A phenylalanine sits on a strand of this phage tail protein, just past an acidic loop and near an arginine and a histidine. This site was the docking surface for an 85-residue helical minibinder. Structures and effects on binding were all computed, by a model that predicts complexes and judges their interfaces, and none was measured.

Target: MASQNPIKSKFVKSQGTRLNVSTTATQDPGDADLEFADLSVTIKQPQFQGGQSDEIETTTLASDAKEFTTGLADNGTFSMSGNWKADDTAQTVLRKARDDGLARAFHVTFKDSTTTEFLGLVTQFTWDAAPNSTVNGTFNVRITGAVKFGVPTGGA

Starting binder: SLEERVEIMKRLMRRLKELMAENGDDDELVALAAEQVIRYFERNPEKVTEEKFKRIIKKQKPSLEKYAKKYKDDKEFQELFKKIQ

Predicted starting complex, target first:
């Protein structure tokens, strides 16, 4: 009989993820004065692609292998797809953010109450309509500034 | 002092979240706002001025008044709410 090695996976389910966007422009995604609109009722799939740092080669003639250090960080992007609903309050906020070019605060809260918080510039929105389907919408966001990852104190 | 009032407000927001969870109140924007207030005070103690504190209180007051009526029998919530007014 082959022994079963225990598999210790840690995970959070995607179901129950909450997504909110600040209704006004801000420079602090954690500002307690912000009001938020709920994107969770229309967005089906948020996708966060965090930034990466440039690589700077520091290899010298004395090196036995390539040597590197890091350069400027790219803060990344955030995209959202779901049901297009033109009169939805949160989607109206996204279109206004694209038109005014000012950053909004985005808060993603997972089922385990962990969060991802950042400022984003809405750069694009599109929709498409297919037969026998709802109108699908897509919103693209460029992250500006630091991304904050939170663990709520109330988790205890 | 301002520091004491900040601690009272943090305790009030925590109690609100506890009571909402205990009673099955599913107002997610109110819960988000409460968490944001707690985190802001914890992360930025040096940025909290009298003016900023007053603005945060003013913004939270409608929700606090609503839930003060709903949770009128909770002594901790009522004492904390009275102290920040």

At the start, the binder's second helix lay across the target's Phe36, while its third faced the loop running from Asp28 to Glu35. Each trial altered the parent sequence, meaning the best design up to that point.

## Trial 1: R14K, Y40F and I56P

Bearing R14K, Y40F and I56P, the binder was predicted to bind far less strongly, and it could not be placed reliably. Its Arg14 had made no lasting contact, but Tyr40 had rested on the target's Asp31 and Ala32, and Ile56 on Ala32. Proline may have disrupted the third helix, although the swaps were not separated here.

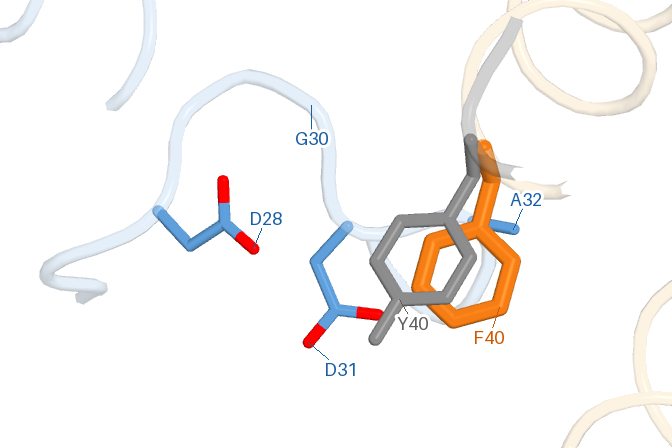
Y40F beside the target's Asp28, Asp31 and Ala32, with the old side chain gray, the new one orange and target residues blue. In every panel, a dashed line is a polar contact in that particular model; some don't hold up in repeat predictions, and the text doesn't count them.

## Trial 2: R39Y

In silico, the R39Y variant's affinity fell far below that of the parent sequence. Arg39, on the second helix, had formed a hydrogen bond to the target's Thr115 and a salt bridge with Glu117. Tyrosine lacks that charge and flexibility, which may explain why no dependable complex emerged.

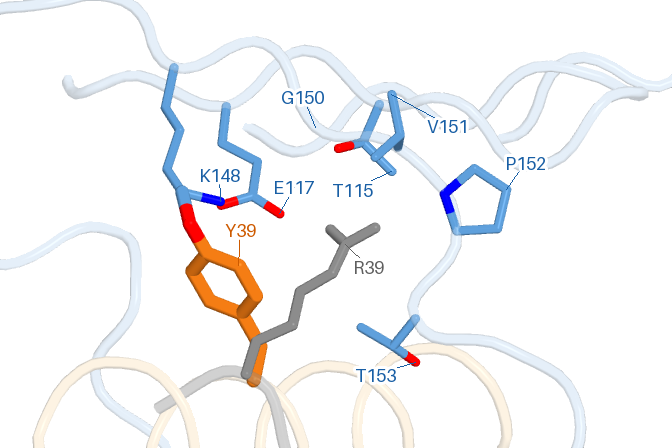
R39Y with the target's Thr115, Glu117 and Lys148.

## Trial 3: R39M and E42M

With R39M and E42M, predicted binding worsened, and the binder's placement was uncertain. Its Glu42 had only grazed the target's Thr153. Methionine is flexible but cannot replace Arg39's polar bonds, a plausible cause that this double swap could not isolate.

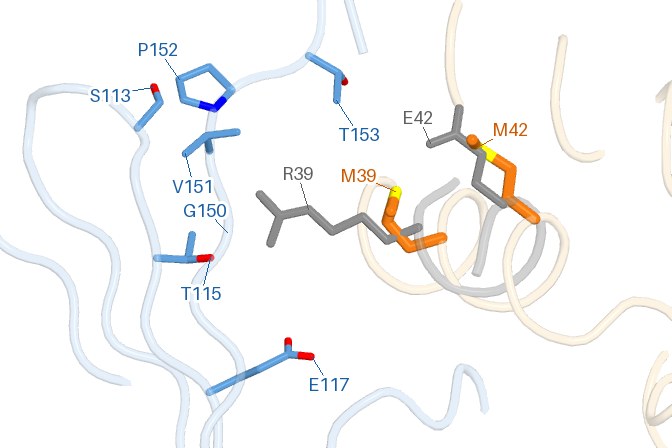
R39M and E42M near the target's Thr115, Glu117 and Thr153.

## Trial 4: L32Y and Q36L

Against the target, L32Y and Q36L made for a worse binder in the model, with no trustworthy docking. Both lay on the second helix, where Leu32 had covered the target's Asn20 and Phe36, and Gln36 had hydrogen-bonded to His107 and the Pro29 backbone. Leucine cannot make those bonds, though the bulkier tyrosine may also have contributed.

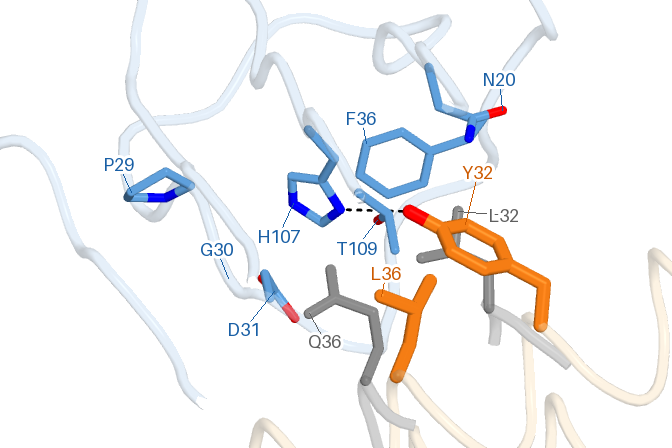
L32Y and Q36L among the target's Asn20, Pro29, Phe36 and His107.

## Trial 5: Y40F

Carrying Y40F alone, the binder was expected to bind less strongly, and its position became unclear. The swap removed only a hydroxyl from the ring lying on the target's Asp31 and Ala32. The acidic loop may prefer a ring with a polar group, but Tyr40 had shown no hydrogen bond, so the contacts left the loss unexplained.

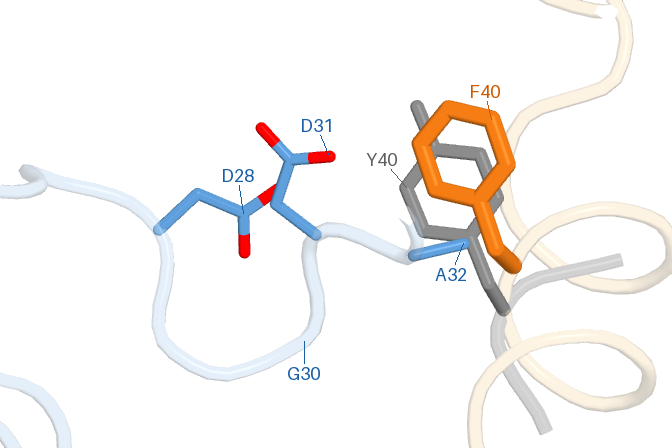
Y40F next to the target's Asp28, Gly30, Asp31 and Ala32.

## Trial 6: E42D

The E42D variant's computed affinity was on par with that of the parent sequence, which was retained. The shorter acid gave up a glancing contact with the target's Thr153 that apparently mattered little.

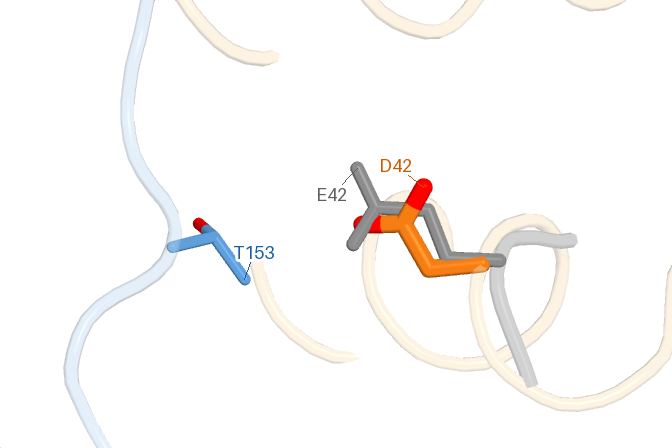
E42D and the target's Thr153.

## Trial 7: E35N and Q60R

For E35N with Q60R, modelled binding improved, and this became the parent sequence. On the third helix, Gln60 had merely brushed the target's Ala32, whereas Arg60 hydrogen-bonded to the Leu34 backbone. Binder Asn35 dropped the glutamate's faint contacts with Pro152 and Thr153. A long, positive side chain suits an acidic loop, but either swap could have supplied the gain, which came despite losing the binder's Arg39 bond to Thr115 and Arg43 bridge to Glu117.

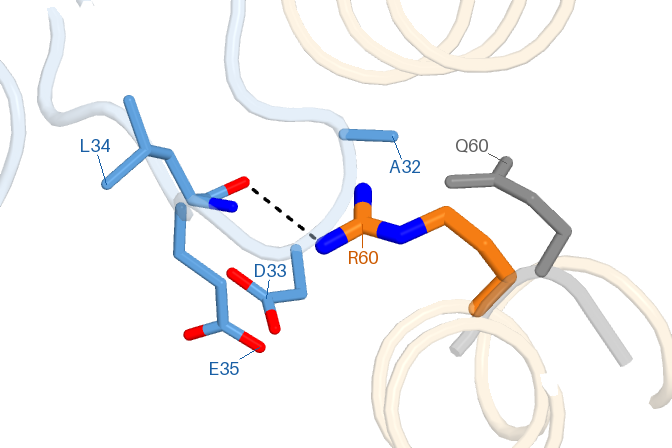
Q60R alongside the target's Ala32, Asp33, Leu34 and Glu35.

## Trial 8: E28H and N35D

Together, E28H and N35D made for a better predicted binder, and both were carried forward. Binder Glu28 had leaned on the target's Arg18, and His28 added a hydrogen bond to that packing. Binder Asp35 reached the target's Thr153, packing and hydrogen-bonding where asparagine had not, and Arg43 regained its bridge to Glu117. Either new polar pairing might have helped.

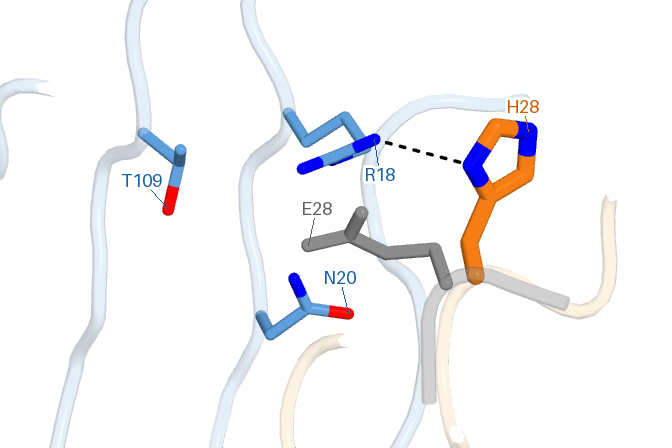
E28H with the target's Arg18, Asn20 and Thr109.

## Trial 9: K17N and L32E

With K17N and L32E, the binder was predicted to bind less strongly. On the first helix, Asn17 lost the lysine's hydrogen bond to the target's Thr153. Binder Glu32 traded packing on Asn20 and Phe36 for hydrogen bonds to His107 and Thr109, while Gln36 lost its own bond to His107. Replacing hydrophobic cover with a charge was a likely cost, though not one tested alone.

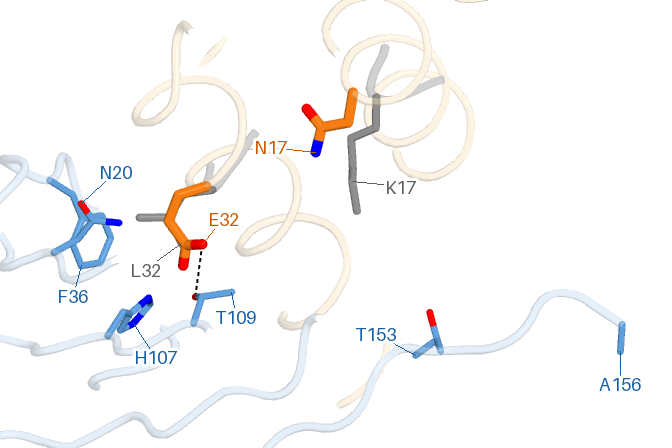
K17N and L32E with the target's Asn20, Phe36, His107, Thr109 and Thr153.

## Trial 10: L29A

In silico, the L29A variant's affinity matched that of the parent sequence, so leucine stayed. Alanine still touched the target's Phe36, as binder Ala33 now did too, although several polar contacts elsewhere disappeared. A large side chain seemed dispensable at this second-helix position.

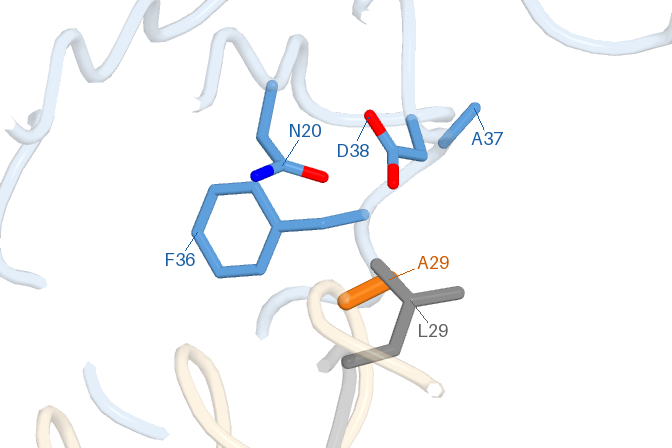
L29A facing the target's Phe36, Ala37 and Asp38.

## Trial 11: L32F

Under L32F, computed binding improved, and the swap joined the parent sequence. Phenylalanine kept the leucine's contacts with the target's Asn20 and Phe36 and extended to His107, while binder Leu29 spread onto Ala37 and Asp38. The broad nonpolar ring probably filled this partly aromatic patch better, outweighing lost hydrogen bonds from the binder's Lys17, Arg39 and Arg60.

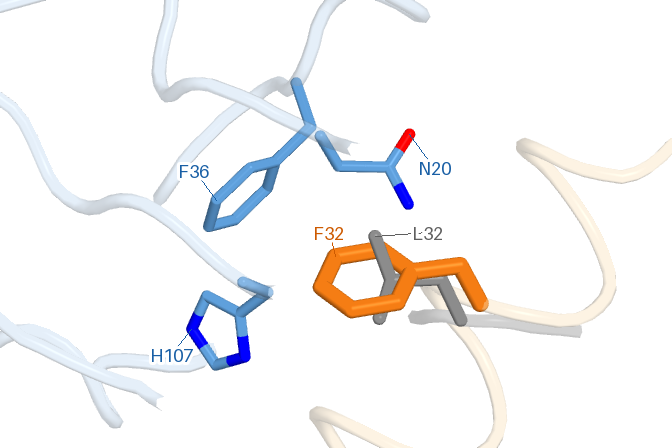
L32F among the target's Asn20, Phe36 and His107.

## Trial 12: Y40W

Against the target, Y40W made for an essentially unchanged binder in the model and was set aside. Tryptophan preserved the packing on the target's Asp31 and Ala32 and added a hydrogen bond to Asp28. Like tyrosine, and unlike phenylalanine, it carries a hydrogen-bond donor, which may explain why it was tolerated.

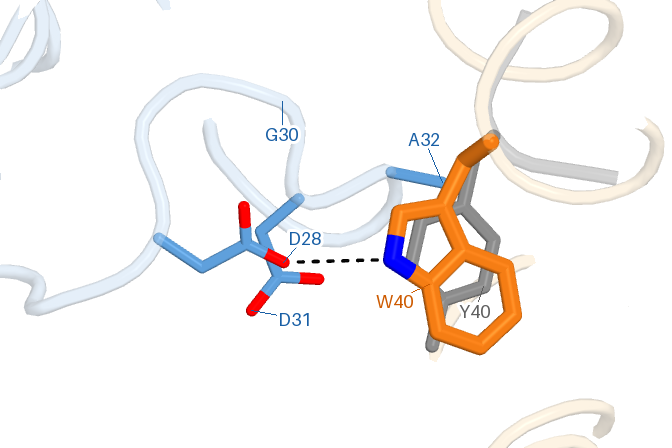
Y40W beside the target's Asp28, Asp31 and Ala32.

## Trial 13: H28S and Q36R

Bearing H28S and Q36R, the binder was predicted to bind far less strongly. Its Ser28 hydrogen-bonded to the target's Arg18 and Asp38 but no longer packed on Arg18. Its Arg36 abandoned the glutamine's contacts with Pro29, Gly30 and His107, keeping a bond to the Asp31 backbone and reaching Leu34 and Phe36. The new contacts apparently could not replace the original fit, though the blame could not be divided.

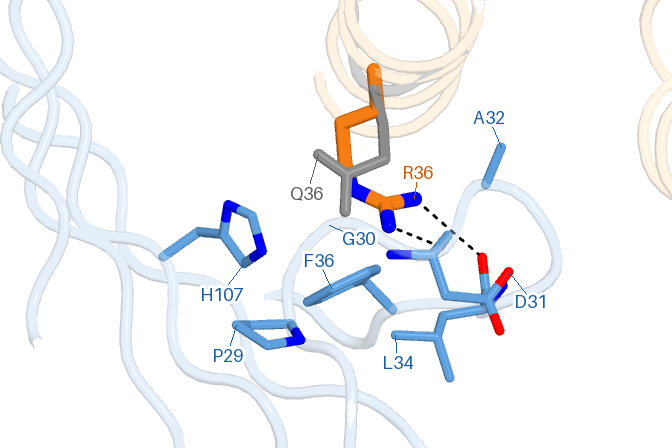
Q36R with the target's Pro29, Asp31, Leu34, Phe36 and His107.

## Trial 14: A33H, Y40W and K59A

The computed affinity of the A33H, Y40W and K59A variant rose above that of the parent sequence, and all three swaps were kept. Where binder Ala33 had made no stable contact, histidine lay against the target's Glu35 and Phe36 and hydrogen-bonded to the Phe36 backbone. Binder Trp40 again bonded to Asp28, Ala59 kept the lysine's contact with Asp33 but not Glu35, and Arg60 recovered its bond to Leu34. Since Y40W alone had been neutral, the gain probably involved one or both of the other swaps.

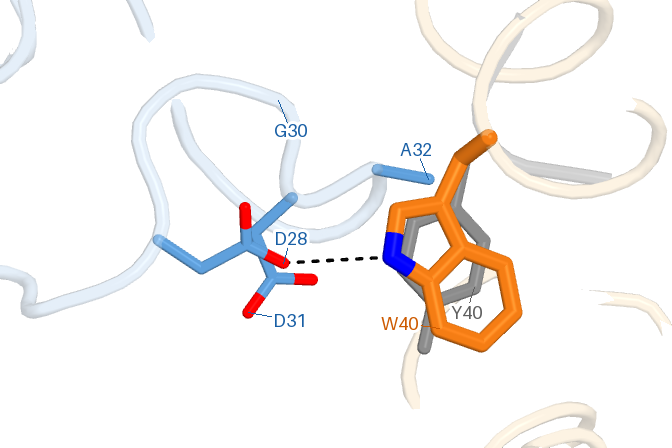
Y40W against the target's Asp28, Gly30, Asp31 and Ala32.

## Trial 15: L29V and V37D

With L29V and V37D, predicted binding worsened greatly. Binder Val29 lost the leucine's packing on the target's Phe36, Ala37 and Asp38, while Asp37, like the valine before it, only skimmed Ala32. The binder's His33 and Gln36 lost their hydrogen bonds to Phe36 and His107, respectively. Since alanine had been tolerated at position 29, size alone seemed an unlikely cause. Valine's poor fit to helices, or a new acid beside the acidic loop, may have been responsible.

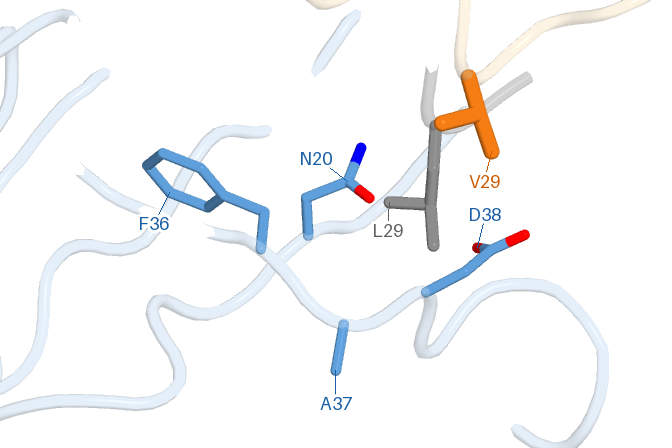
L29V opposite the target's Phe36, Ala37 and Asp38.

## What the target favored

The best design came from trial 14 and carried E28H, L32F, A33H, E35D, Y40W, K59A and Q60R. Its interface was modelled with confidence, and its predicted binding far exceeded that of the start.

Final binder: SLEERVEIMKRLMRRLKELMAENGDDDHLVAFHADQVIRWFERNPEKVTEEKFKRIIKARKPSLEKYAKKYKDDKEFQELFKKIQ

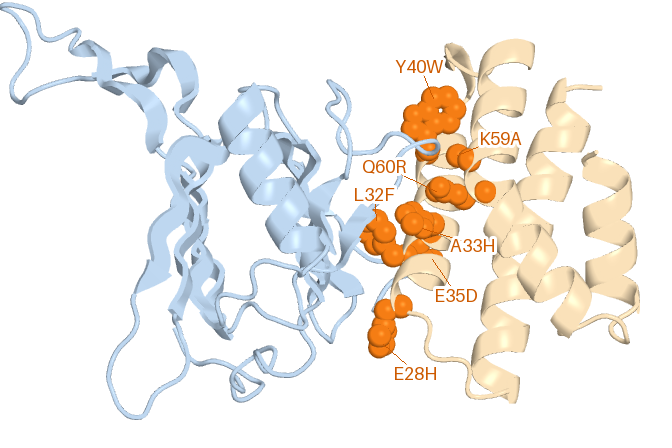
The final complex, with the target pale blue, the binder pale orange and side chains that differ from the start as orange spheres.

The predictions favored a second helix that covered the target's Phe36, with phenylalanine at binder position 32 and leucine or alanine at 29. The best design added histidines at 28 and 33, against the target's Arg18 and Phe36. Toward the loop, the predictions favored glutamine at binder position 36, linking Pro29 and His107, and an aromatic hydrogen-bond donor at 40. Positive side chains met the target's acids: Arg43 paired with Glu117, Lys52 with Asp31 and Asp33, Arg55 with Asp33, and Arg60 with Glu35.

The clearest swaps to avoid were phenylalanine at binder position 40 and tyrosine at 39, where arginine remained preferred even though its early contacts did not last. Proline at 56, acids at 32 or 37, and replacements for Gln36 were also disfavored in the predictions, though only in combination with other swaps.